Client: The target is the UPF0125 protein SSPSH_002329 from Salinisphaera: MSESIDIEVVLALPDECLRRHIRLNTPASAAVALQASGLDRAYRERVGEDTPPLGVYGRKIKPDYLLKSGDRLEIYRPLTADPRQRRRARADARRRGETADSDGSSSG

The starting binder is a nanobody: QLQLVESGGGLVQAGGSMRLSCAASGTSSIFAMGWHRQAPGKQRELVAKIVQDVIDYDDSVKGRFTISRDNTKNTVYLQMNSLKVEDTAVYYCAAYKLSSYLKPYWGQGTQVTVSS

Co-folded model of the target and the binder:
């Protein structure tokens, strides 16, 4: 008799949090749990991407990571979907570029 | 590399039954298989998926379609009963490998046409 484990899969979005509880036979990878939960479809619909970053205990994991009973599989948003983060990164790059330009090495 | 071969499509009268088969070859690392369909002018949509012992059906087919799997052959079946004209579509087999976990491999598709 194969062992069953209970897994919670969570997709946390800015305005909602989707949770699914599923029971899987061991060994059960993160990829298996994601697909069994149906939250892969929810992710694609809300985010427009096919391959979500995954985590357990706040750390990124690979799809072949083996889950244990009671684990919570976390579906992360891609960083590029946050306009504030993109704006901050662009501002930092611009400041560095302006410093380099002011040093103009070939200016006679 | 991974190849999916669908069979069993064709023409059937409304109220009839049809069984689709999909055999996967070229790998043994498939963890999930299922069926999607695409009606004219519509997006490809899930019909049924099986992951281990967990089965997911679209609401429009619950009670009429049954998905099953032969674990020894990497083969998935779709038994379609009480067919309706709105079930008319190209049916695509999908398979999922750990290396591409969310991106399915697709078959070529098989036409199912339900006439009234």
């Amino acid at each position: 008799m194969s062992e069953s484990i209970d897994i919670e899969v969570v997709l946390a979005l800015p305005d909602e949090c989707l949770r699914r509880h599923i029971r899987l036979n061991t060994p059960a990878s993160a990829a298996v749990a994601l697909q069994a939960s149906g939250l892969d479809r929810a992710y694609r619909e809300r985010v427009g991407e096919d391959t979500p970053p995954l985590g357990v205990y706040g750390r990124k994991i690979k799809p072949d990571y083996l889950l244990k009973s009671g684990d919570r599989l976390e579906i992360y948003r891609p960083l590029t979907a946050d306009p504030r983060q993109r704006r901050r990164a662009r501002a930092d790059a611009r400041r560095r570029g302006e410093t380099a330009d002011s040093d103009g090495s070939s200016s006679g | 590399q991974l190849q999916l071969v669908e069979s069993g499509g064709g023409l059937v009268q409304a109220g009839g039954s049809m069984r689709l088969s999909c055999a996967a070859s070229g790998t043994s690392s498939i963890f999930a298989m299922g069926w999607h369909r695409q009606a004219p002018g519509k997006q490809r949509e899930l019909v049924a998926k099986i992951v281990q012992d967990v089965i997911d059906y679209d609401d429009s087919v619950k009670g009429r379609f049954t998905i099953s799997r032969d674990n020894t052959k990497n083969t998935v079946y779709l038994q379609m009963n009480s067919l309706k004209v709105e079930d008319t579509a190209v049916y695509y087999c999908a398979a999922y490998k750990l290396s591409s976990y969310l991106k399915p491999y697709w078959g070529q598709g098989t036409q199912v046409t339900v006439s009234s």

Where do they meet?

Consultant: The site centres on the target's helical residues from Ala31 to Tyr43, flanked by a strand bearing Leu24 and Asn25 and by loops around Pro52 and Pro63. The binder's CDR1 faces the helical part, CDR2 spans it and the strand, and CDR3 reaches the loops. Numbering is sequential along each chain, with no antibody scheme. All structures and binding effects here are computed predictions, not measurements.

Client: With the starting design as the reference, is Gln52Asp plus Lys103Leu predicted to be an improvement?

Consultant: No, a step backward. In CDR2, Gln52 rests against target Leu24, Asn25 and Val32 and hydrogen-bonds to the Asn25 backbone. The shorter aspartate keeps only Val32. Position 103 in CDR3 merely grazes the target either way, so losing the strand contacts is the likelier cause.

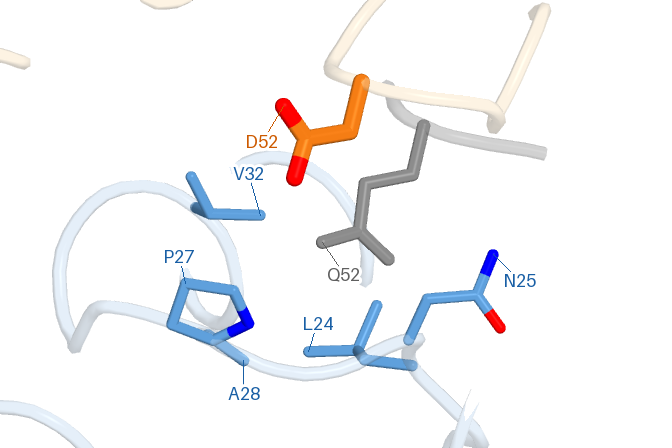
Gln52Asp, with the old side chain gray, the new one orange, and target residues including Leu24, Asn25 and Val32 blue. Only one of the repeated predictions is pictured each time, with dashes for its possible hydrogen bonds; the text counts only contacts that most of the models share.

Client: Does Val54Ile with Leu102Asn show enhanced affinity over the reference?

Consultant: Yes, predicted affinity is enhanced, and this becomes the reference. In CDR3, Leu102 lies against a partly polar target patch that includes Gln35, Asp40 and Asp50. Asparagine hydrogen-bonds to Gln35 and the Asp50 backbone, which may suit that surface better. In CDR2, Ile54 trades valine's packing against target Ala36 for light contact with it and the strand. Neither mutation can take sole credit.

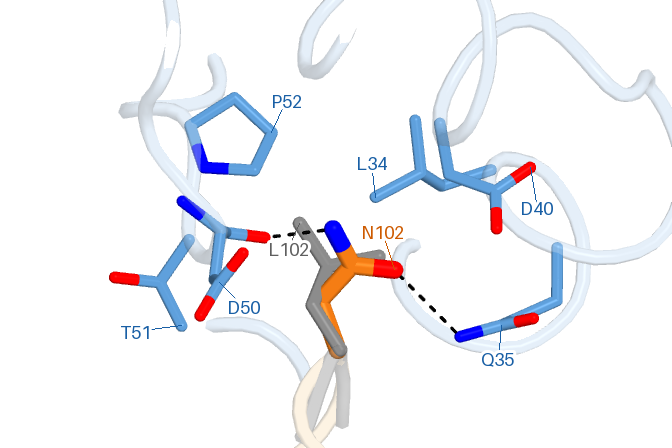
Leu102Asn beside target Gln35, Asp40, Asp50 and Pro52.

Client: Would Asp56Val be expected to raise or lower binding?

Consultant: Lower it, most likely by a lot. Asp56 in CDR2 forms a salt bridge with target Arg41, which valine cannot do. The variant has no reliable modelled pose, so the missing charge pair is an inferred explanation.

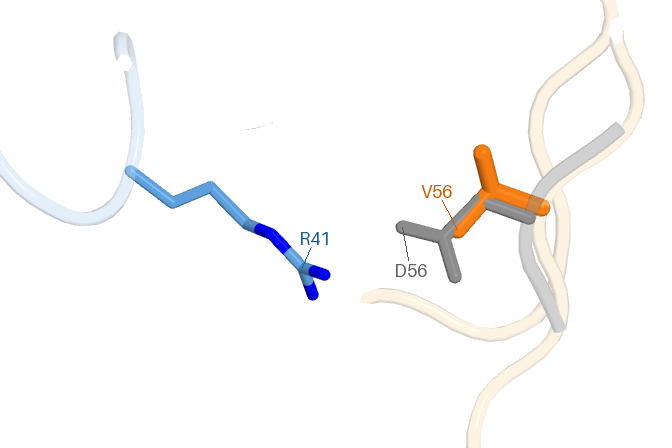
Asp56Val, overlaid on the earlier design's pose, near target Arg41.

Client: Would Phe31Ile tighten or loosen the grip on the target?

Consultant: Tighten it, by prediction, so it is carried forward. Both side chains at this CDR1 position contact target Ala31, Val32 and Gln35. The smaller one may let other residues settle: binder Ala32 now meets target Gln35, binder Lys49 regains a hydrogen bond to that residue's backbone, and binder Leu98 reaches target Pro63. Binder Asn102, however, loses its bond to Gln35 and its packing against Asp50.

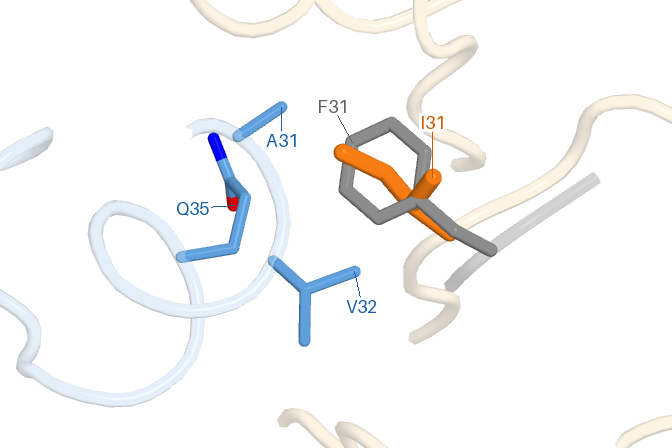
Phe31Ile against target Ala31, Val32 and Gln35.

Client: What happens to affinity when Gln52Asp and Leu98Asp are introduced?

Consultant: Predicted affinity falls sharply. Asp52 hydrogen-bonds to target Asn25 but gives up Leu24 and Val32. In CDR3, Asp98 exchanges leucine's contact with target Pro63 and Asp64 for a hydrogen bond to target Ser29. Contacts with target Gln35 also thin out. The new polar bonds apparently cannot repay the lost packing.

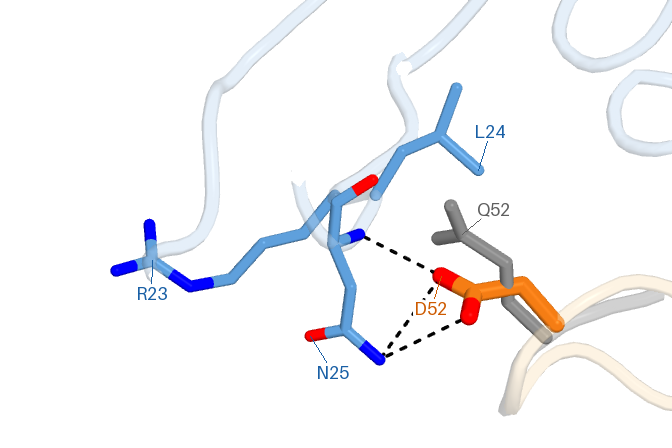
Gln52Asp near target Arg23, Leu24 and Asn25, with the old binder overlaid on the new pose.

Client: With Leu98Val and Lys103Glu, would the binder hold on more firmly?

Consultant: No, about as firmly as before in the prediction, so the reference stays. Valine preserves the contact with target Pro63 and Asp64. Binder position 103 has no stable partner with either charge, which may explain why the reversal is tolerated.

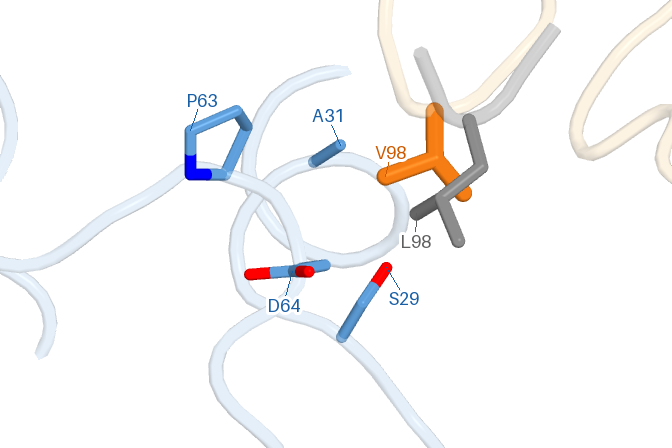
Leu98Val near target Pro63 and Asp64, with the old binder overlaid on the new pose.

Client: Is Val51Met predicted to improve on the reference?

Consultant: No, it is a large step backward. Val51 in CDR2 sits against target Gln35 and Ala36, and the methionine variant cannot be placed with confidence. A longer side chain probably lacks room against the helix.

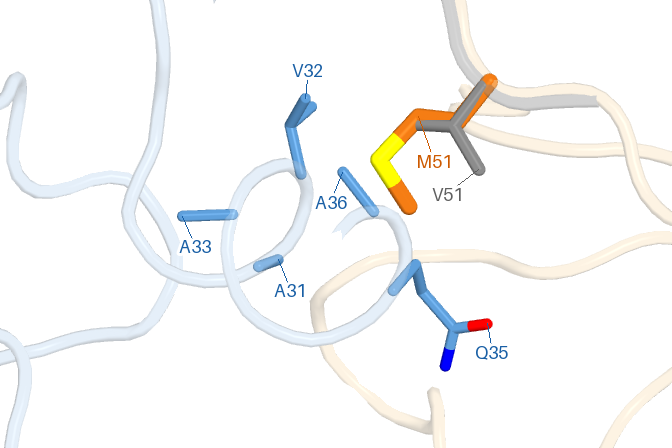
Val51Met, overlaid on the earlier pose, beside target Val32, Gln35 and Ala36.

Client: Does Val51Leu with Tyr101Lys enhance affinity?

Consultant: No, predicted affinity is greatly diminished, and no dependable pose emerges. Tyr101 in CDR3 covers target Ala31, Leu34, Thr51, Pro52, Leu54 and Pro63 and hydrogen-bonds to the Pro52 backbone. Lysine would bring a charge to that largely nonpolar patch, while leucine adds bulk at binder position 51. Either could be responsible.

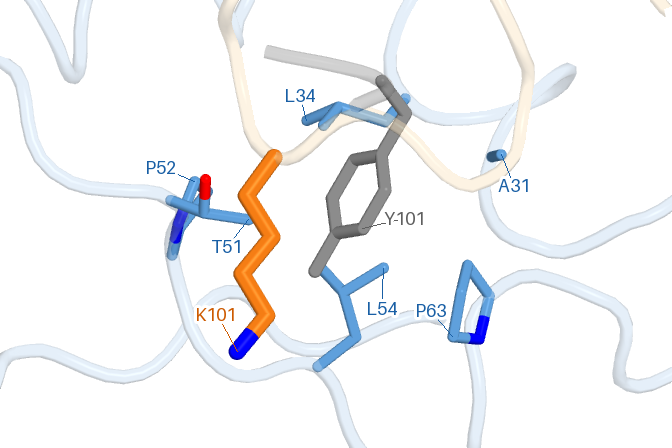
Tyr101Lys, overlaid on the earlier pose, among target Leu34, Pro52, Leu54 and Pro63.

Client: Would Lys49Tyr with Tyr96His be expected to raise or lower binding?

Consultant: Lower it, most likely. Lys49 in CDR2 hydrogen-bonds to the side chain and backbone of target Gln35 and forms a salt bridge with Asp40, whereas tyrosine only brushes Gln35. In CDR3, His96 retains the old contact with Gln35, so I suspect the lysine's loss, though this trial doesn't isolate it.

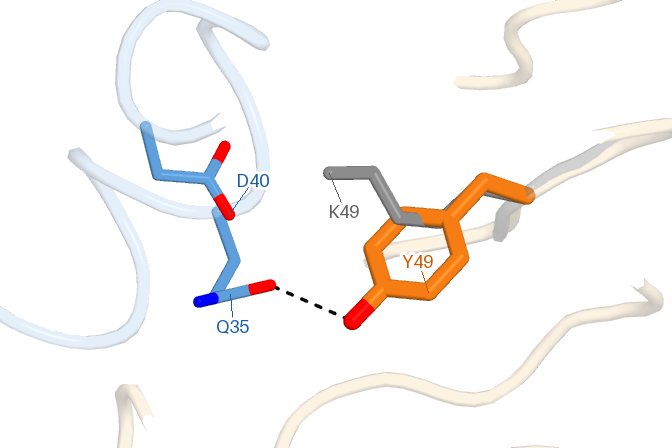
Lys49Tyr beside target Gln35 and Asp40.

Client: Would Asp56Glu with Leu98Val tighten or loosen the grip?

Consultant: Tighten it, as modelled, and both mutations enter the reference. Glu56 keeps the salt bridge to target Arg41, despite lying near the like-charged target Asp40, and binder Asp58 now pairs with Arg41 too. Val98 still meets target Pro63 and Asp64. Since Leu98Val changes little when paired with Lys103Glu, the longer acid may be the main contributor, but it is never tried alone.

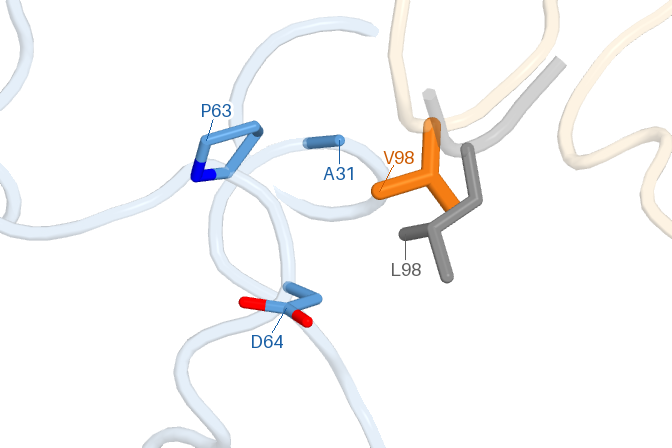
Leu98Val near target Ala31, Pro63 and Asp64, with the old binder overlaid on the new pose.

Client: What happens to affinity with Gln52Gly and Asn102Leu?

Consultant: It falls steeply in the prediction. Glycine has no side chain to lay against the target's strand, and Gln52's contacts vanish. Leu102 finds packing with target Leu34, Asp40 and Tyr43 but forfeits the hydrogen bond to the Asp50 backbone. The salt bridge from binder Asp58 also goes. Both mutations may contribute.

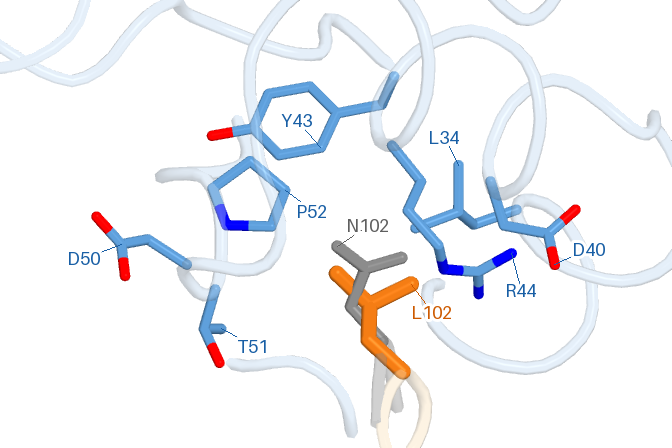
Asn102Leu among target Leu34, Asp40, Tyr43, Asp50 and Pro52.

Client: Would a binder carrying Glu56Ser and Tyr101Ile hold on more firmly?

Consultant: No, it is expected to hold far less firmly. Ser56 makes no lasting contact, and target Arg41 loses its bridges to binder positions 56 and 58. Ile101 still touches target Ala31, Leu34 and Pro63, but misses Thr51 and Leu54 and lacks tyrosine's hydrogen bonds. Separate parts of the interface seem to weaken together.

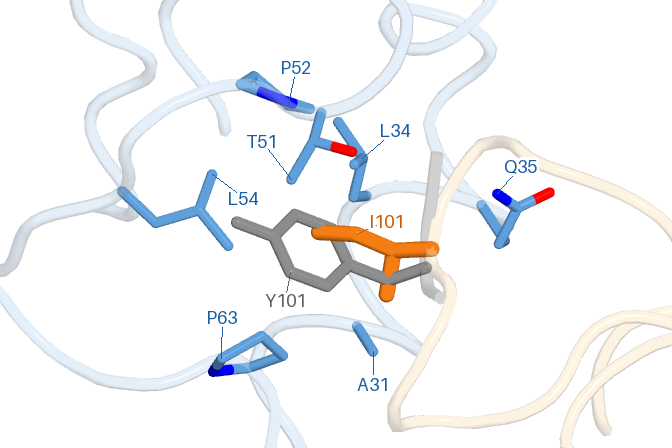
Tyr101Ile among target Ala31, Leu34, Thr51, Leu54 and Pro63.

Client: Is Ser29Gly in the binder predicted to be an improvement?

Consultant: No, roughly equal, so serine stays. Neither residue at this CDR1 position engages the target steadily, so there is probably little to gain or lose.

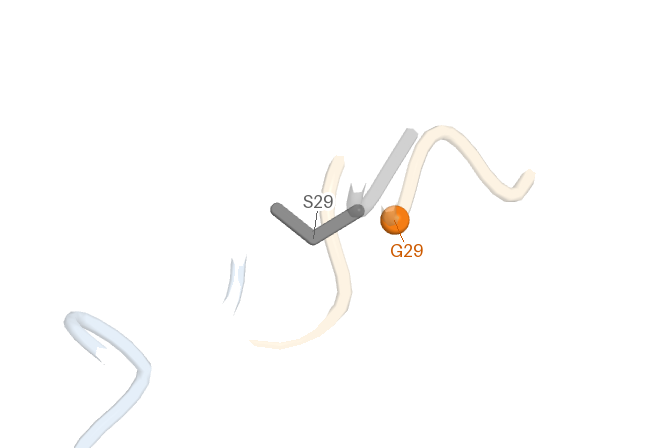
Ser29Gly, with no target residue close enough to be drawn.

Client: Does Gln52Leu with Lys103Asp show enhanced affinity?

Consultant: No, computed affinity is much diminished, and the pose is too uncertain to read contacts from. Leucine offers bulk without glutamine's polar amide, which may be needed beside target Asn25. Binder Lys103 skims target Glu49 and Thr51, so an aspartate there might also be repelled by Glu49.

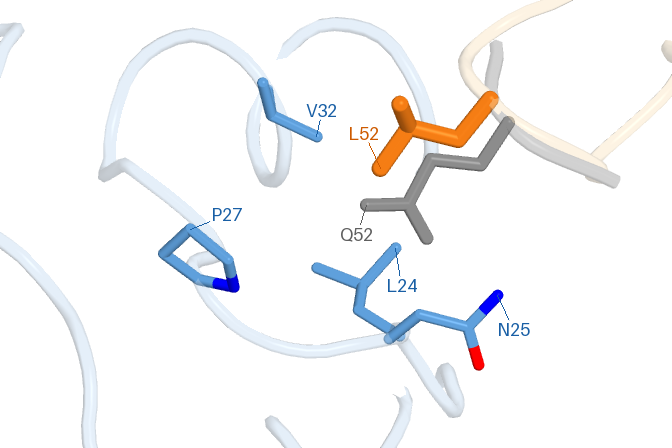
Gln52Leu, overlaid on the earlier pose, near target Leu24, Asn25 and Val32.

Client: Should Tyr96His with Tyr101Val raise or lower binding?

Consultant: Lower it, according to the prediction. His96 again keeps its contact with target Gln35. Val101 retains only target Ala31 and Pro63, without tyrosine's hydrogen bonds. Valine seems too small to span the patch, although a cost from histidine can't be excluded.

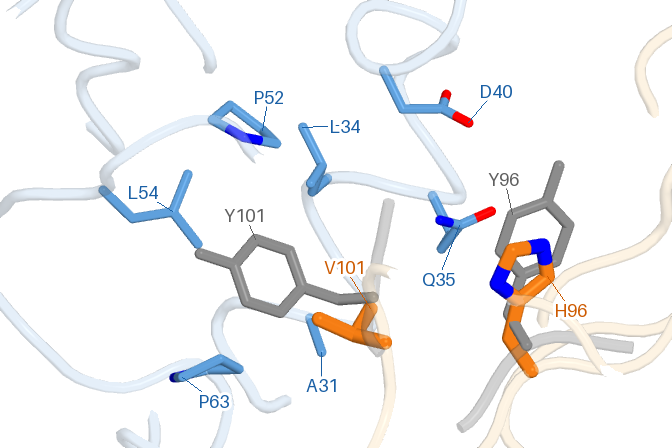
Tyr101Val and Tyr96His with target Ala31, Leu34, Gln35 and Pro63.

Client: Would Lys49Pro with Tyr101Asn tighten or loosen the grip?

Consultant: Loosen it severely, as modelled, leaving no trustworthy pose. Proline cannot reproduce lysine's bonds to target Gln35 and Asp40 and may distort the binder's backbone. Asparagine lacks the ring that covers target Leu34, Leu54 and Pro63. Their shares of the loss can't be separated.

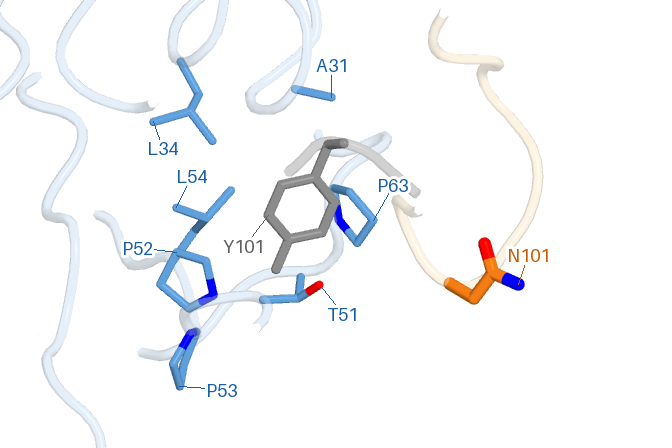
Tyr101Asn, overlaid on the earlier pose, among target Leu34, Pro52, Leu54 and Pro63.

Client: What happens to affinity when Val51His and Asp58Trp are introduced?

Consultant: Predicted affinity drops a long way, with no convincing placement on the target. Histidine may crowd target Gln35 and Ala36 where valine fits, consistent with the other enlargements at position 51. Tryptophan, also in CDR2, removes an acid that pairs with target Arg41.

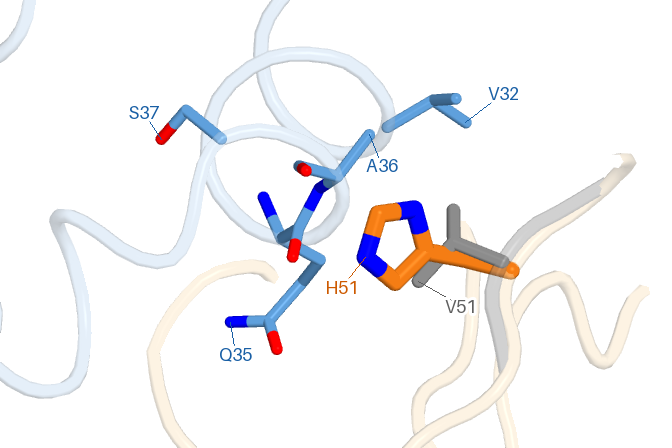
Val51His, overlaid on the earlier pose, beside target Val32, Gln35 and Ala36.

Client: Which design comes out best overall?

Consultant: The one carrying Phe31Ile, Val54Ile, Asp56Glu, Leu98Val and Leu102Asn. It is predicted to bind far better than the start, with a confidently modelled interface. Its sequence is: QLQLVESGGGLVQAGGSMRLSCAASGTSSIIAMGWHRQAPGKQRELVAKIVQDIIEYDDSVKGRFTISRDNTKNTVYLQMNSLKVEDTAVYYCAAYKVSSYNKPYWGQGTQVTVSS

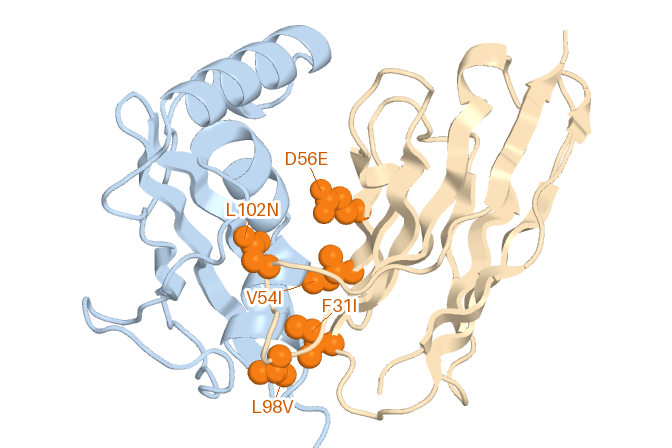
The final complex, with the target pale blue, the binder pale orange, and side chains that differ from the start as orange spheres.

Client: What does this target want from a binder?

Consultant: Around the helical centre, the predictions favor lysine at binder position 49 for target Gln35 and Asp40, and acids at 56 and 58 for target Arg41. They also favor modest nonpolar side chains there, isoleucine at binder position 31 and valine at 51.

On the flanks, they favor binder Gln52, which both packs and hydrogen-bonds at the target's strand, and binder Tyr101, which does the same between helix and loops. Binder Asn102 suits the target's Asp50 backbone, and valine or leucine at 98 suits target Pro63. Binder positions 29 and 103 contribute little direct contact.

The predictions argue against enlarging position 51, removing the charge at 49 or 56, replacing Gln52, or giving up the ring at 101. Single mutations support the preferences at 31 and 51 and the value of an acid at 56. The rest come from paired mutations and modelled contacts, and are less certain.